# Editing a nanobody against a cupin type-2 domain-containing protein

Target, a cupin type-2 domain-containing protein: MEIRRLDRANLTPAYGILGERLQPWDALNAPFEGAWCVISGGGESTPHSHHEYEIFIAMAGRSTLVVDGTSHEFIAGDIVQLPPGCTHKVVNDHQEDFEYYGIWWDSDMSDAFLARHHKEKA

Starting nanobody, numbered sequentially along the chain: QVQLQESGGGLVQAGGSLRLSCAASGNIDSNIAMGWYRQAPGKEREFVAGIDDKLTKSADSVKGRFTISRDNAKNTVYLQMNSLKPEDTAVYYCAAQRHPPGPDYWGQGTQVTVSS

Co-folded model of the target and the binder:
């Protein structure tokens, strides 16, 4: 059992998000990737789309999630399912930071995980 | 599917300047987030500077001395390094990311050596 804690000093910028990737983490051995994500007060992420399946888990604060042009309230405690290929962004019009966790995966990650399982069973 | 090619490294005297370039090619969007990392001998790879269409950030150790910039038409980022110190000696790696945040792709690296 291992614990990782968010250290804001490790956050790096991409697409209007300050974040830290879940991987690498050998003990986790997961068929998915993830990141701790922070949208600073008054900030927003760049609109983005990708082929991966994704969920967002809101951890602190409040924001607006825009998906394919439609706005949704996105606040701590929410879990959002994002369809592959949707265009989405997170908007933080509040003074406090908004924090969420993204988890995403695709068929290549799933196939690699299944291939390891099949080798072990053989 | 993304290739990154660094250039501009070399040997320079302390107090001098270098400009690194990184060209991205392959299956990428024109606004791909890019950045620079470095690794000195015997040390962990560390973040230097990053840029996307919303934010720039530099590590505290290079703040005020290094400036990151981008030419979107060329999918190229630049790292202007001024007031170089021997402590800046490292292999500098370009990184790019398709899925925010954090790097998905790495270049081969370019050596920067700062002599006293």
């Amino acid at each position: 059992m291992e614990i990782r804690r968010l250290d804001r000093a490790n956050l790096t910028p991409a697409y209007g998000i300050l974040g830290e990737r879940l991987q690498p983490w050998d003990a986790l051995n997961a068929p998915f990737e993830g990141a701790w994500c922070v949208i600073s007060g008054g900030g927003e992420s760049t609109p983005h789309s990708h082929h991966e399946y994704e969920i967002f888990i809101a951890m602190a604060g409040r924001s607006t999630l825009v998906v394919d042009g439609t706005s949704h309230e996105f606040i701590a405690g929410d879990i959002v399912q994002l369809p592959p290929g949707c265009t989405h962004k997170v908007v933080n019009d509040h003074q406090e930071d908004f924090e969420y966790y993204g988890i995403w995966w695709d068929s290549d990650m799933s196939d690699a995980f299944l291939a390891r399982h099949h080798k072990e069973k053989a | 599917q993304v290739q990154l090619q660094e250039s501009g490294g070399g040997l320079v005297q302390a107090g001098g300047s270098l400009r690194l370039s990184c060209a991205a090619s392959g299956n990428i969007d024109s606004n791909i987030a890019m950045g620079w990392y470095r690794q000195a001998p015997g040390k962990e790879r560390e973040f230097v500077a990053g840029i996307d269409d919303k934010l720039t950030k530099s590590a505290d150790s290079v703040k005020g001395r290094f400036t990151i910039s981008r030419d979107n038409a060329k999918n190229t980022v630049y790292l202007q390094m001024n007031s170089l110190k021997p402590e800046d000696t490292a292999v500098y790696y370009c990184a790019a990311q398709r899925h925010p945040p954090g790097p998905d792709y790495w270049g081969q690296g370019t050596q920067v050596t700062v002599s006293s």

Every structure and outcome here is a model's prediction, and none has been checked by experiment.

## The CDR2 and CDR3 loops

Q: Trial 1 puts leucine in place of the binder's Ile51, which has no steady target contact, and proline in place of Asp104, which forms a salt bridge with target Arg21. What follows?

A: The variant is a better predicted binder and becomes the parent. Leu51 grazes target Pro13, Pro104 grazes target Arg21, and binder His99 gains contact with target Tyr15. The salt bridge appears dispensable, though neither edit can be credited alone.

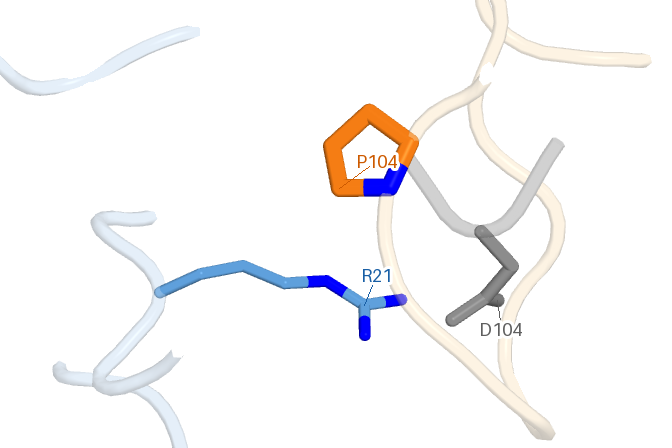
Proline in place of Asp104 beside target Arg21, with the old side chain gray, the new one orange and the target blue. The close-ups each come from a single predicted structure, whose polar contacts are dashed; only those that persist from model to model count as bonds in the text.

Q: Binder Gly50 brushes target Pro13, while Lys57 rests against it and hydrogen-bonds to the target backbone at Arg8 and Leu11. What about valine in place of Gly50 and leucine in place of Lys57?

A: This pair is far inferior by the score, and the binder cannot be placed reliably. Leucine cannot donate lysine's side-chain hydrogen bonds, and valine may crowd position 50.

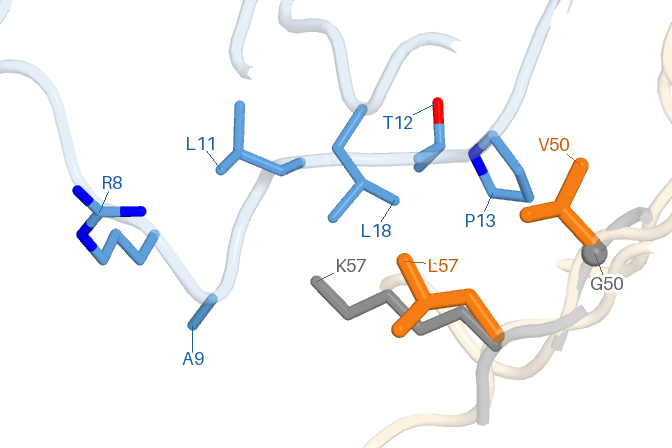
Valine in place of Gly50 and leucine in place of Lys57, laid onto the parent's pose near target Arg8, Leu11 and Pro13.

Q: How does the binder fare with lysine in place of Asp53 and glycine in place of Pro103, which lightly touch target Thr46 and Arg21 respectively?

A: It is a much poorer predicted binder. Lys53 hydrogen-bonds to target Thr46, but its neighbor Lys54 loses a salt bridge with target Glu44. The charge reversal may unsettle CDR2, or glycine may loosen CDR3.

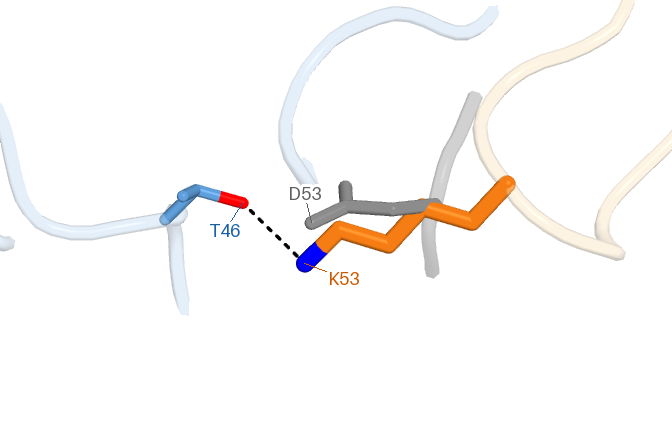
Lysine in place of Asp53, with target Thr46.

## CDR1 and the surface around target Tyr15

Q: Asn31, in the binder's CDR1, makes no consistent contact with the target. What does phenylalanine in place of Asn31 do?

A: The edit is predicted to be harmless but no help, so the parent stays. The ring finds no steady partner either, which probably explains the indifference.

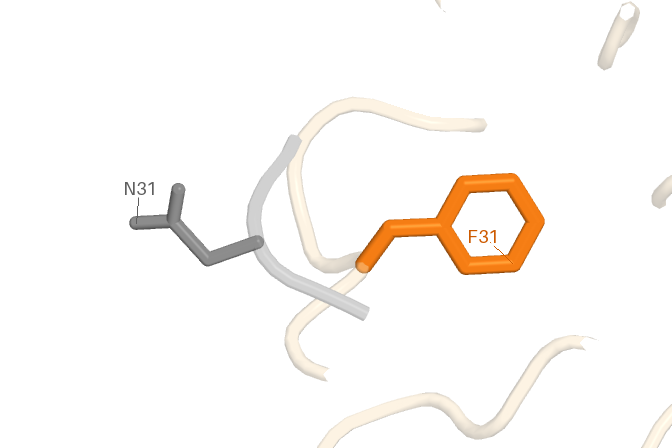
Phenylalanine in place of Asn31, with no target residue close enough to draw.

Q: Next come glycine in place of Ala33, which sits against target Ala14, and arginine in place of Lys54, which contacts target Gly16 and Thr46 and pairs with Glu44. How do they compare?

A: The variant is superior by the score, and both edits carry forward. Arg54 keeps the salt bridge and also hydrogen-bonds to the backbone of target Glu44, while Gly33 skims target Pro13 and Ala14. CDR1 now engages target Tyr15 through hydrogen bonds from Asp29 and the backbone of Asn31. Glycine may let that loop settle closer, and arginine offers more hydrogen-bond donors, but their shares cannot be separated.

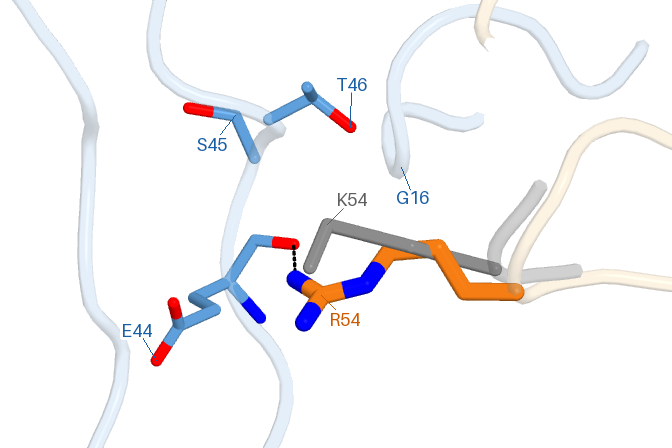
Arginine in place of Lys54, with target Gly16, Glu44, Ser45 and Thr46.

Q: The parent's Asp29 hydrogen-bonds to target Tyr15. What happens with valine in place of Asp29?

A: The result is a poorer predicted binder. Val29 has no lasting target contact, and although binder Ile32 now meets target Tyr15, the lost hydrogen bond probably matters more.

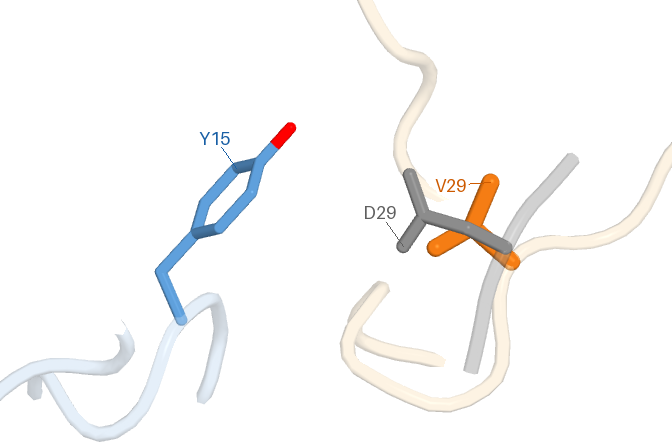
Valine in place of Asp29, with target Tyr15.

Q: Binder Asn31 now lies against target Tyr15 and Thr46, with a backbone-to-backbone hydrogen bond to Tyr15. How does phenylalanine in place of Asn31 fare in this setting?

A: This time the edit is predicted to be harmful. Phe31 touches both target residues, but the backbone bond disappears, as does Asp29's hydrogen bond to target Tyr15. An edit that was neutral away from the target seems costly once there are bonds to disturb.

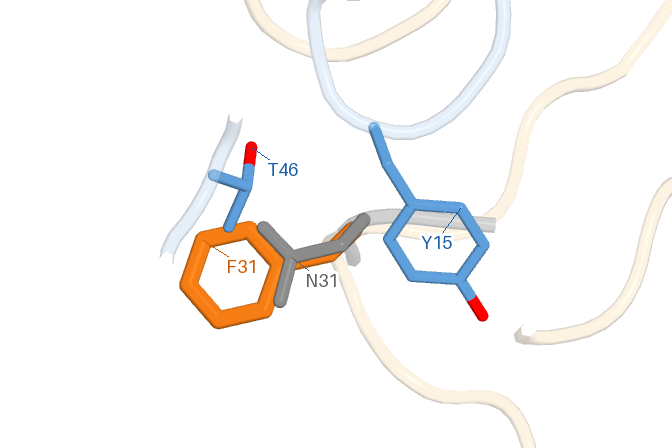
Phenylalanine in place of Asn31, with target Tyr15 and Thr46.

Q: What about tyrosine in place of that same Asn31, together with isoleucine in place of Pro101, a CDR3 residue nestled against target His50, Glu52 and Trp104?

A: By the score the pair is greatly inferior, and the binder adopts a different pose. Tyr31 has no steady contact, while Ile101 meets target Ile17, Ala35 and Trp104. Proline's rigid ring may have held CDR3 in shape, though this trial cannot assign the blame.

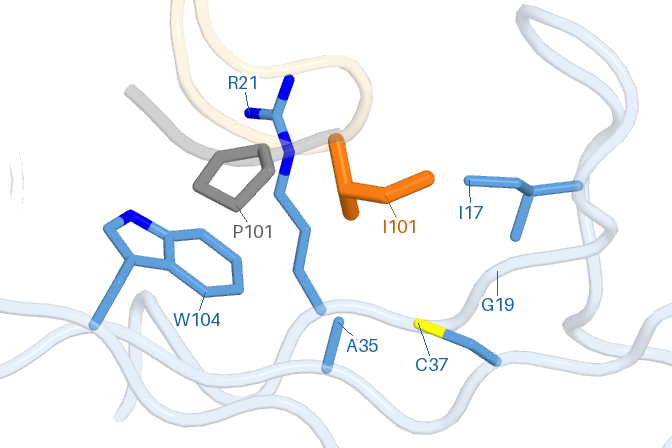
Isoleucine in place of Pro101, with the old binder laid onto the new pose, near target Ile17, Ala35 and Trp104.

Q: Serine is small and polar. What comes of serine in place of Asp29, the binder's hydrogen-bond partner for target Tyr15?

A: Predicted binding is poorer. Ser29 makes no steady contact, suggesting that polarity alone cannot replace aspartate's reach or charge.

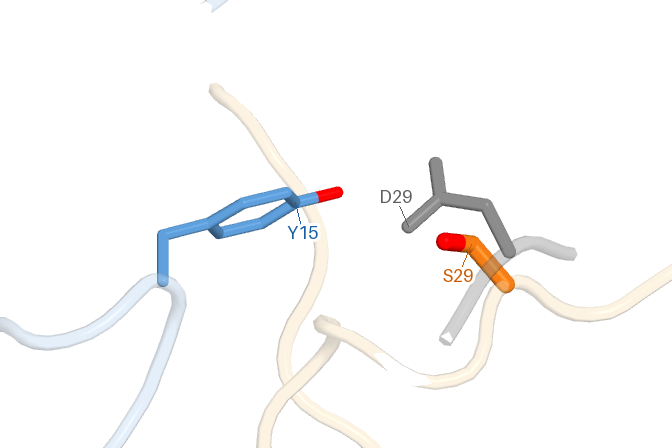
Serine in place of Asp29, with target Tyr15.

## CDR3, target Arg21 and the CDR2 contacts

Q: Binder Gly50 lies at the edge of target Pro13, and the backbone of Gly102 hydrogen-bonds to target Arg21. What follows from proline in place of Gly50 and aspartate in place of Gly102?

A: Together they are predicted to be very harmful. The pose changes: Asp102 forms a salt bridge with target Arg21 and a backbone hydrogen bond to Tyr15, while Pro50 has no stable contact. Either glycine may permit a backbone shape or close fit that its replacement cannot.

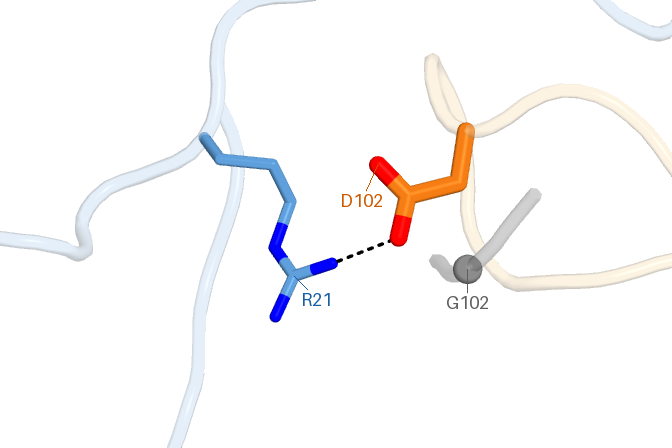
Aspartate in place of Gly102, with the old binder laid onto the new pose, beside target Arg21.

Q: In CDR3, His99 leans on target Ile17 and Pro104 on target Arg21. How do methionine in place of His99 and methionine in place of Pro104 perform?

A: They give a better predicted binder, which becomes the parent. Met99 lies against target Tyr15 and His48, Met104 stays against target Arg21, and binder Gln97 gains contact with target Ala14. Flexible, nonpolar methionine can mold to aromatic rings and to arginine's stem, which may explain the joint gain.

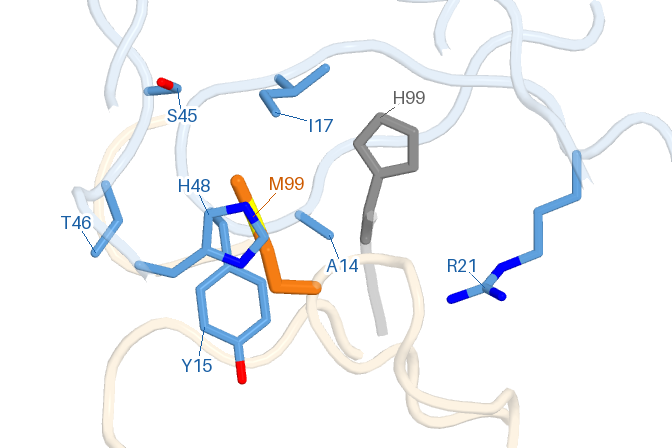
Methionine in place of His99, with target residues including Tyr15, Ile17 and His48.

Q: Binder Asn31 touches target Tyr15 and bonds to its backbone, while Lys57 bonds to the target backbone at Arg8 and Leu11. What about isoleucine in place of Asn31 and arginine in place of Lys57?

A: The combination is far inferior by the score. Arg57 keeps lysine's bonds and adds one to target Ala9, but Ile31 disengages and Asp29 loses target Tyr15. Binder Ile32 takes over the backbone bond, so a shifted CDR1 is a plausible, unproven cause.

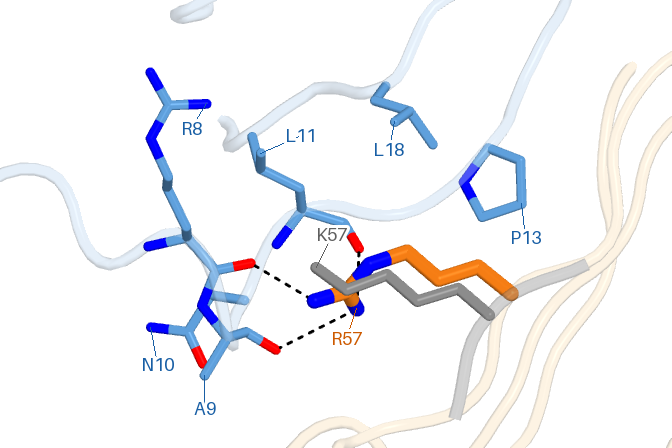
Arginine in place of Lys57, with target residues including Arg8, Ala9 and Leu11.

Q: The binder's Leu51 just reaches target Pro13, and Arg98 hydrogen-bonds through its backbone to target Arg21. What happens with isoleucine in place of Leu51 and isoleucine in place of Arg98?

A: The variant is a much poorer predicted binder. Both positions keep their contacts, so these do not explain the drop.

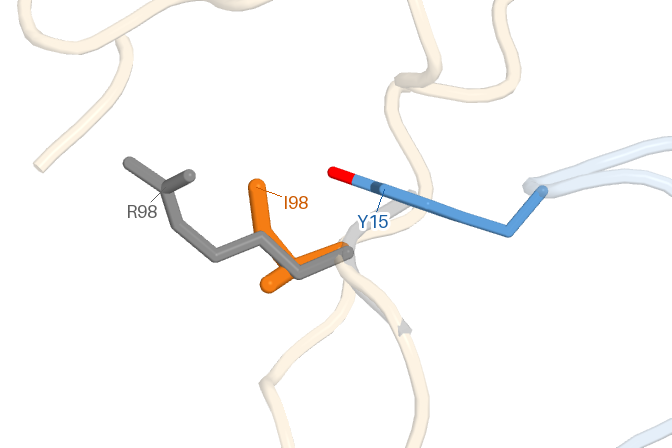
Isoleucine in place of Arg98, with target Tyr15.

Q: At the same two sites, facing target Pro13 and Arg21, what about tryptophan in place of Leu51 and phenylalanine in place of Arg98?

A: This pair is also predicted to be very harmful, again with unchanged contacts. Leu51 or Arg98 may support the binder's own structure, but neither is tested alone.

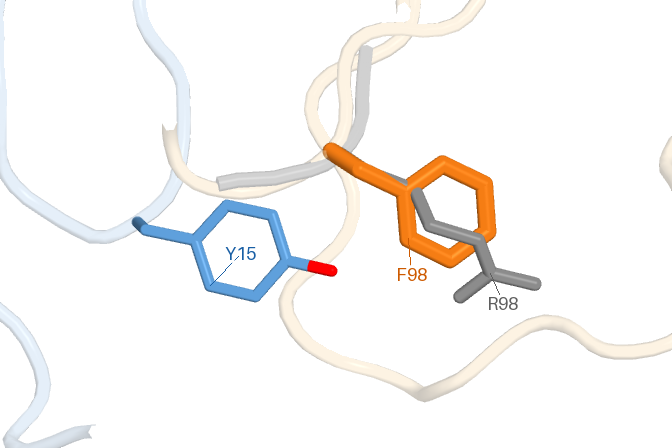
Phenylalanine in place of Arg98, with target Tyr15.

## The target's Tyr15 and Thr46

Q: Binder Asp29 both rests against target Tyr15 and hydrogen-bonds to it. What does asparagine in place of Asp29, similar in shape but uncharged, do?

A: It is inferior by the score. Asn29 only brushes target Tyr15, without the hydrogen bond. Taken with valine and serine, this suggests that the charged carboxylate, a strong hydrogen-bond acceptor, is what counts.

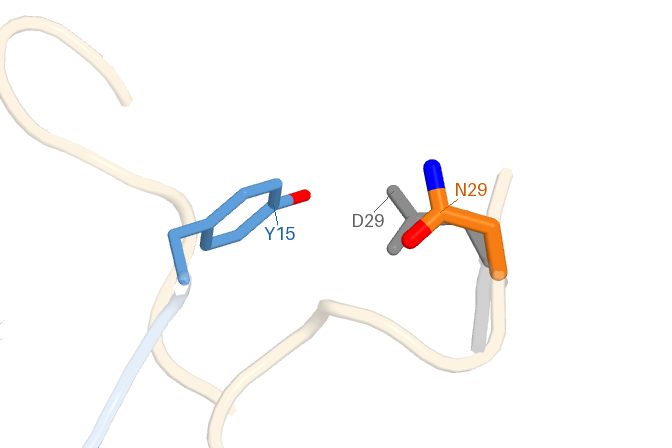
Asparagine in place of Asp29, with target Tyr15.

Q: Binder Asn31 holds its backbone bond to target Tyr15, and Met99 contacts target Tyr15 and His48. How do threonine in place of Asn31 and phenylalanine in place of Met99 compare?

A: They make a poorer predicted binder. Thr31 keeps the backbone bond and adds target Thr46, while Phe99 moves toward target Ala14, Ile17, Gly19 and Ala35. Binder Asp29 and Ile32 both lose target Tyr15, which may outweigh the new contacts.

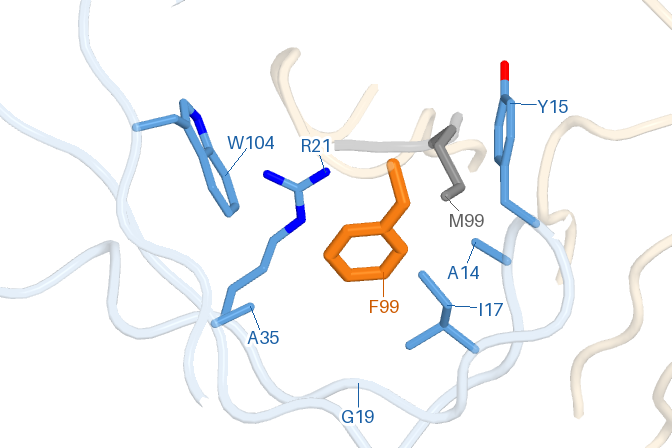
Phenylalanine in place of Met99, with target residues including Ala14, Ile17, Gly19 and Ala35.

Q: With binder Asn31 still touching target Tyr15 and bonded to its backbone, what does tyrosine in place of Asn31 do on its own?

A: The edit is predicted to be helpful and is kept. Tyr31 preserves the backbone bond and also reaches target Thr46, while Asp29 stays bonded to target Tyr15. The ring probably adds contact without disturbing the loop. Phenylalanine lost those bonds, but in a different parent, so the hydroxyl cannot take sure credit. The earlier tyrosine came with a Pro101 edit and a different pose.

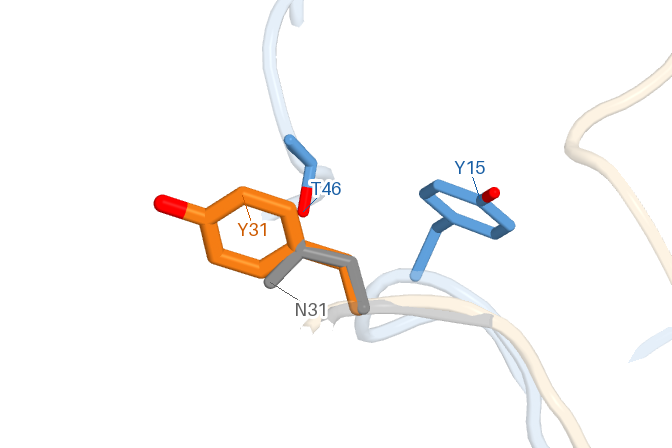
Tyrosine in place of Asn31, with target Tyr15 and Thr46.

## What this target wants

This last variant is the best overall, a far better predicted binder than the start, with a confidently modelled interface. It carries Tyr31, Gly33, Leu51, Arg54, Met99 and Met104.

Final nanobody: QVQLQESGGGLVQAGGSLRLSCAASGNIDSYIGMGWYRQAPGKEREFVAGLDDRLTKSADSVKGRFTISRDNAKNTVYLQMNSLKPEDTAVYYCAAQRMPPGPMYWGQGTQVTVSS

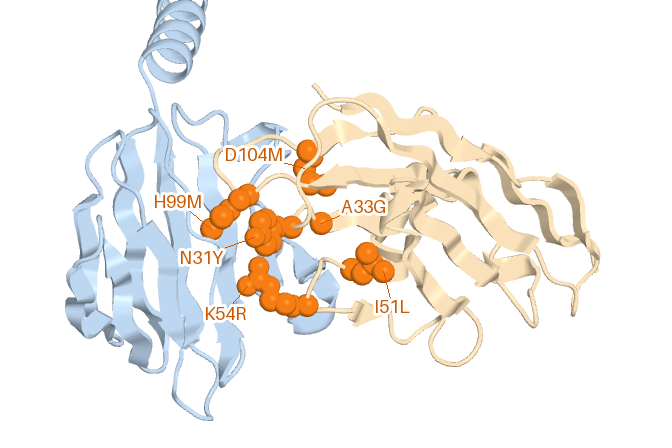
The final complex, with the target pale blue, the binder pale orange and side chains that differ from the start as orange spheres.

The predictions favor a binder that surrounds target Tyr15: aspartate at 29 to hydrogen-bond with it, tyrosine at 31 with its backbone bond intact, and nonpolar Ile32 and Met99 alongside.

In CDR2, they favor Asp52 bonding to the target backbone from Ala14 to Gly16, and Leu55 against target Pro13 and Leu18. Long, positive side chains at 54 and 57 reach the target backbone at Glu44 and at Arg8 and Leu11, respectively. In CDR3, Pro100 and Pro101 meet target Trp104. Target Arg21 is held by hydrogen bonds from Gln97 and the backbones of Arg98 and Gly102, with Met104 beside it and no salt bridge needed.

The clearest thing to avoid is replacing Asp29 or otherwise breaking the bonds between CDR1 and target Tyr15. Replacing the binder's Gly50, Leu51, Asp53, Lys57, Arg98, Pro101, Gly102 or Pro103 also looks risky, although each of those predicted losses comes from a pair of edits.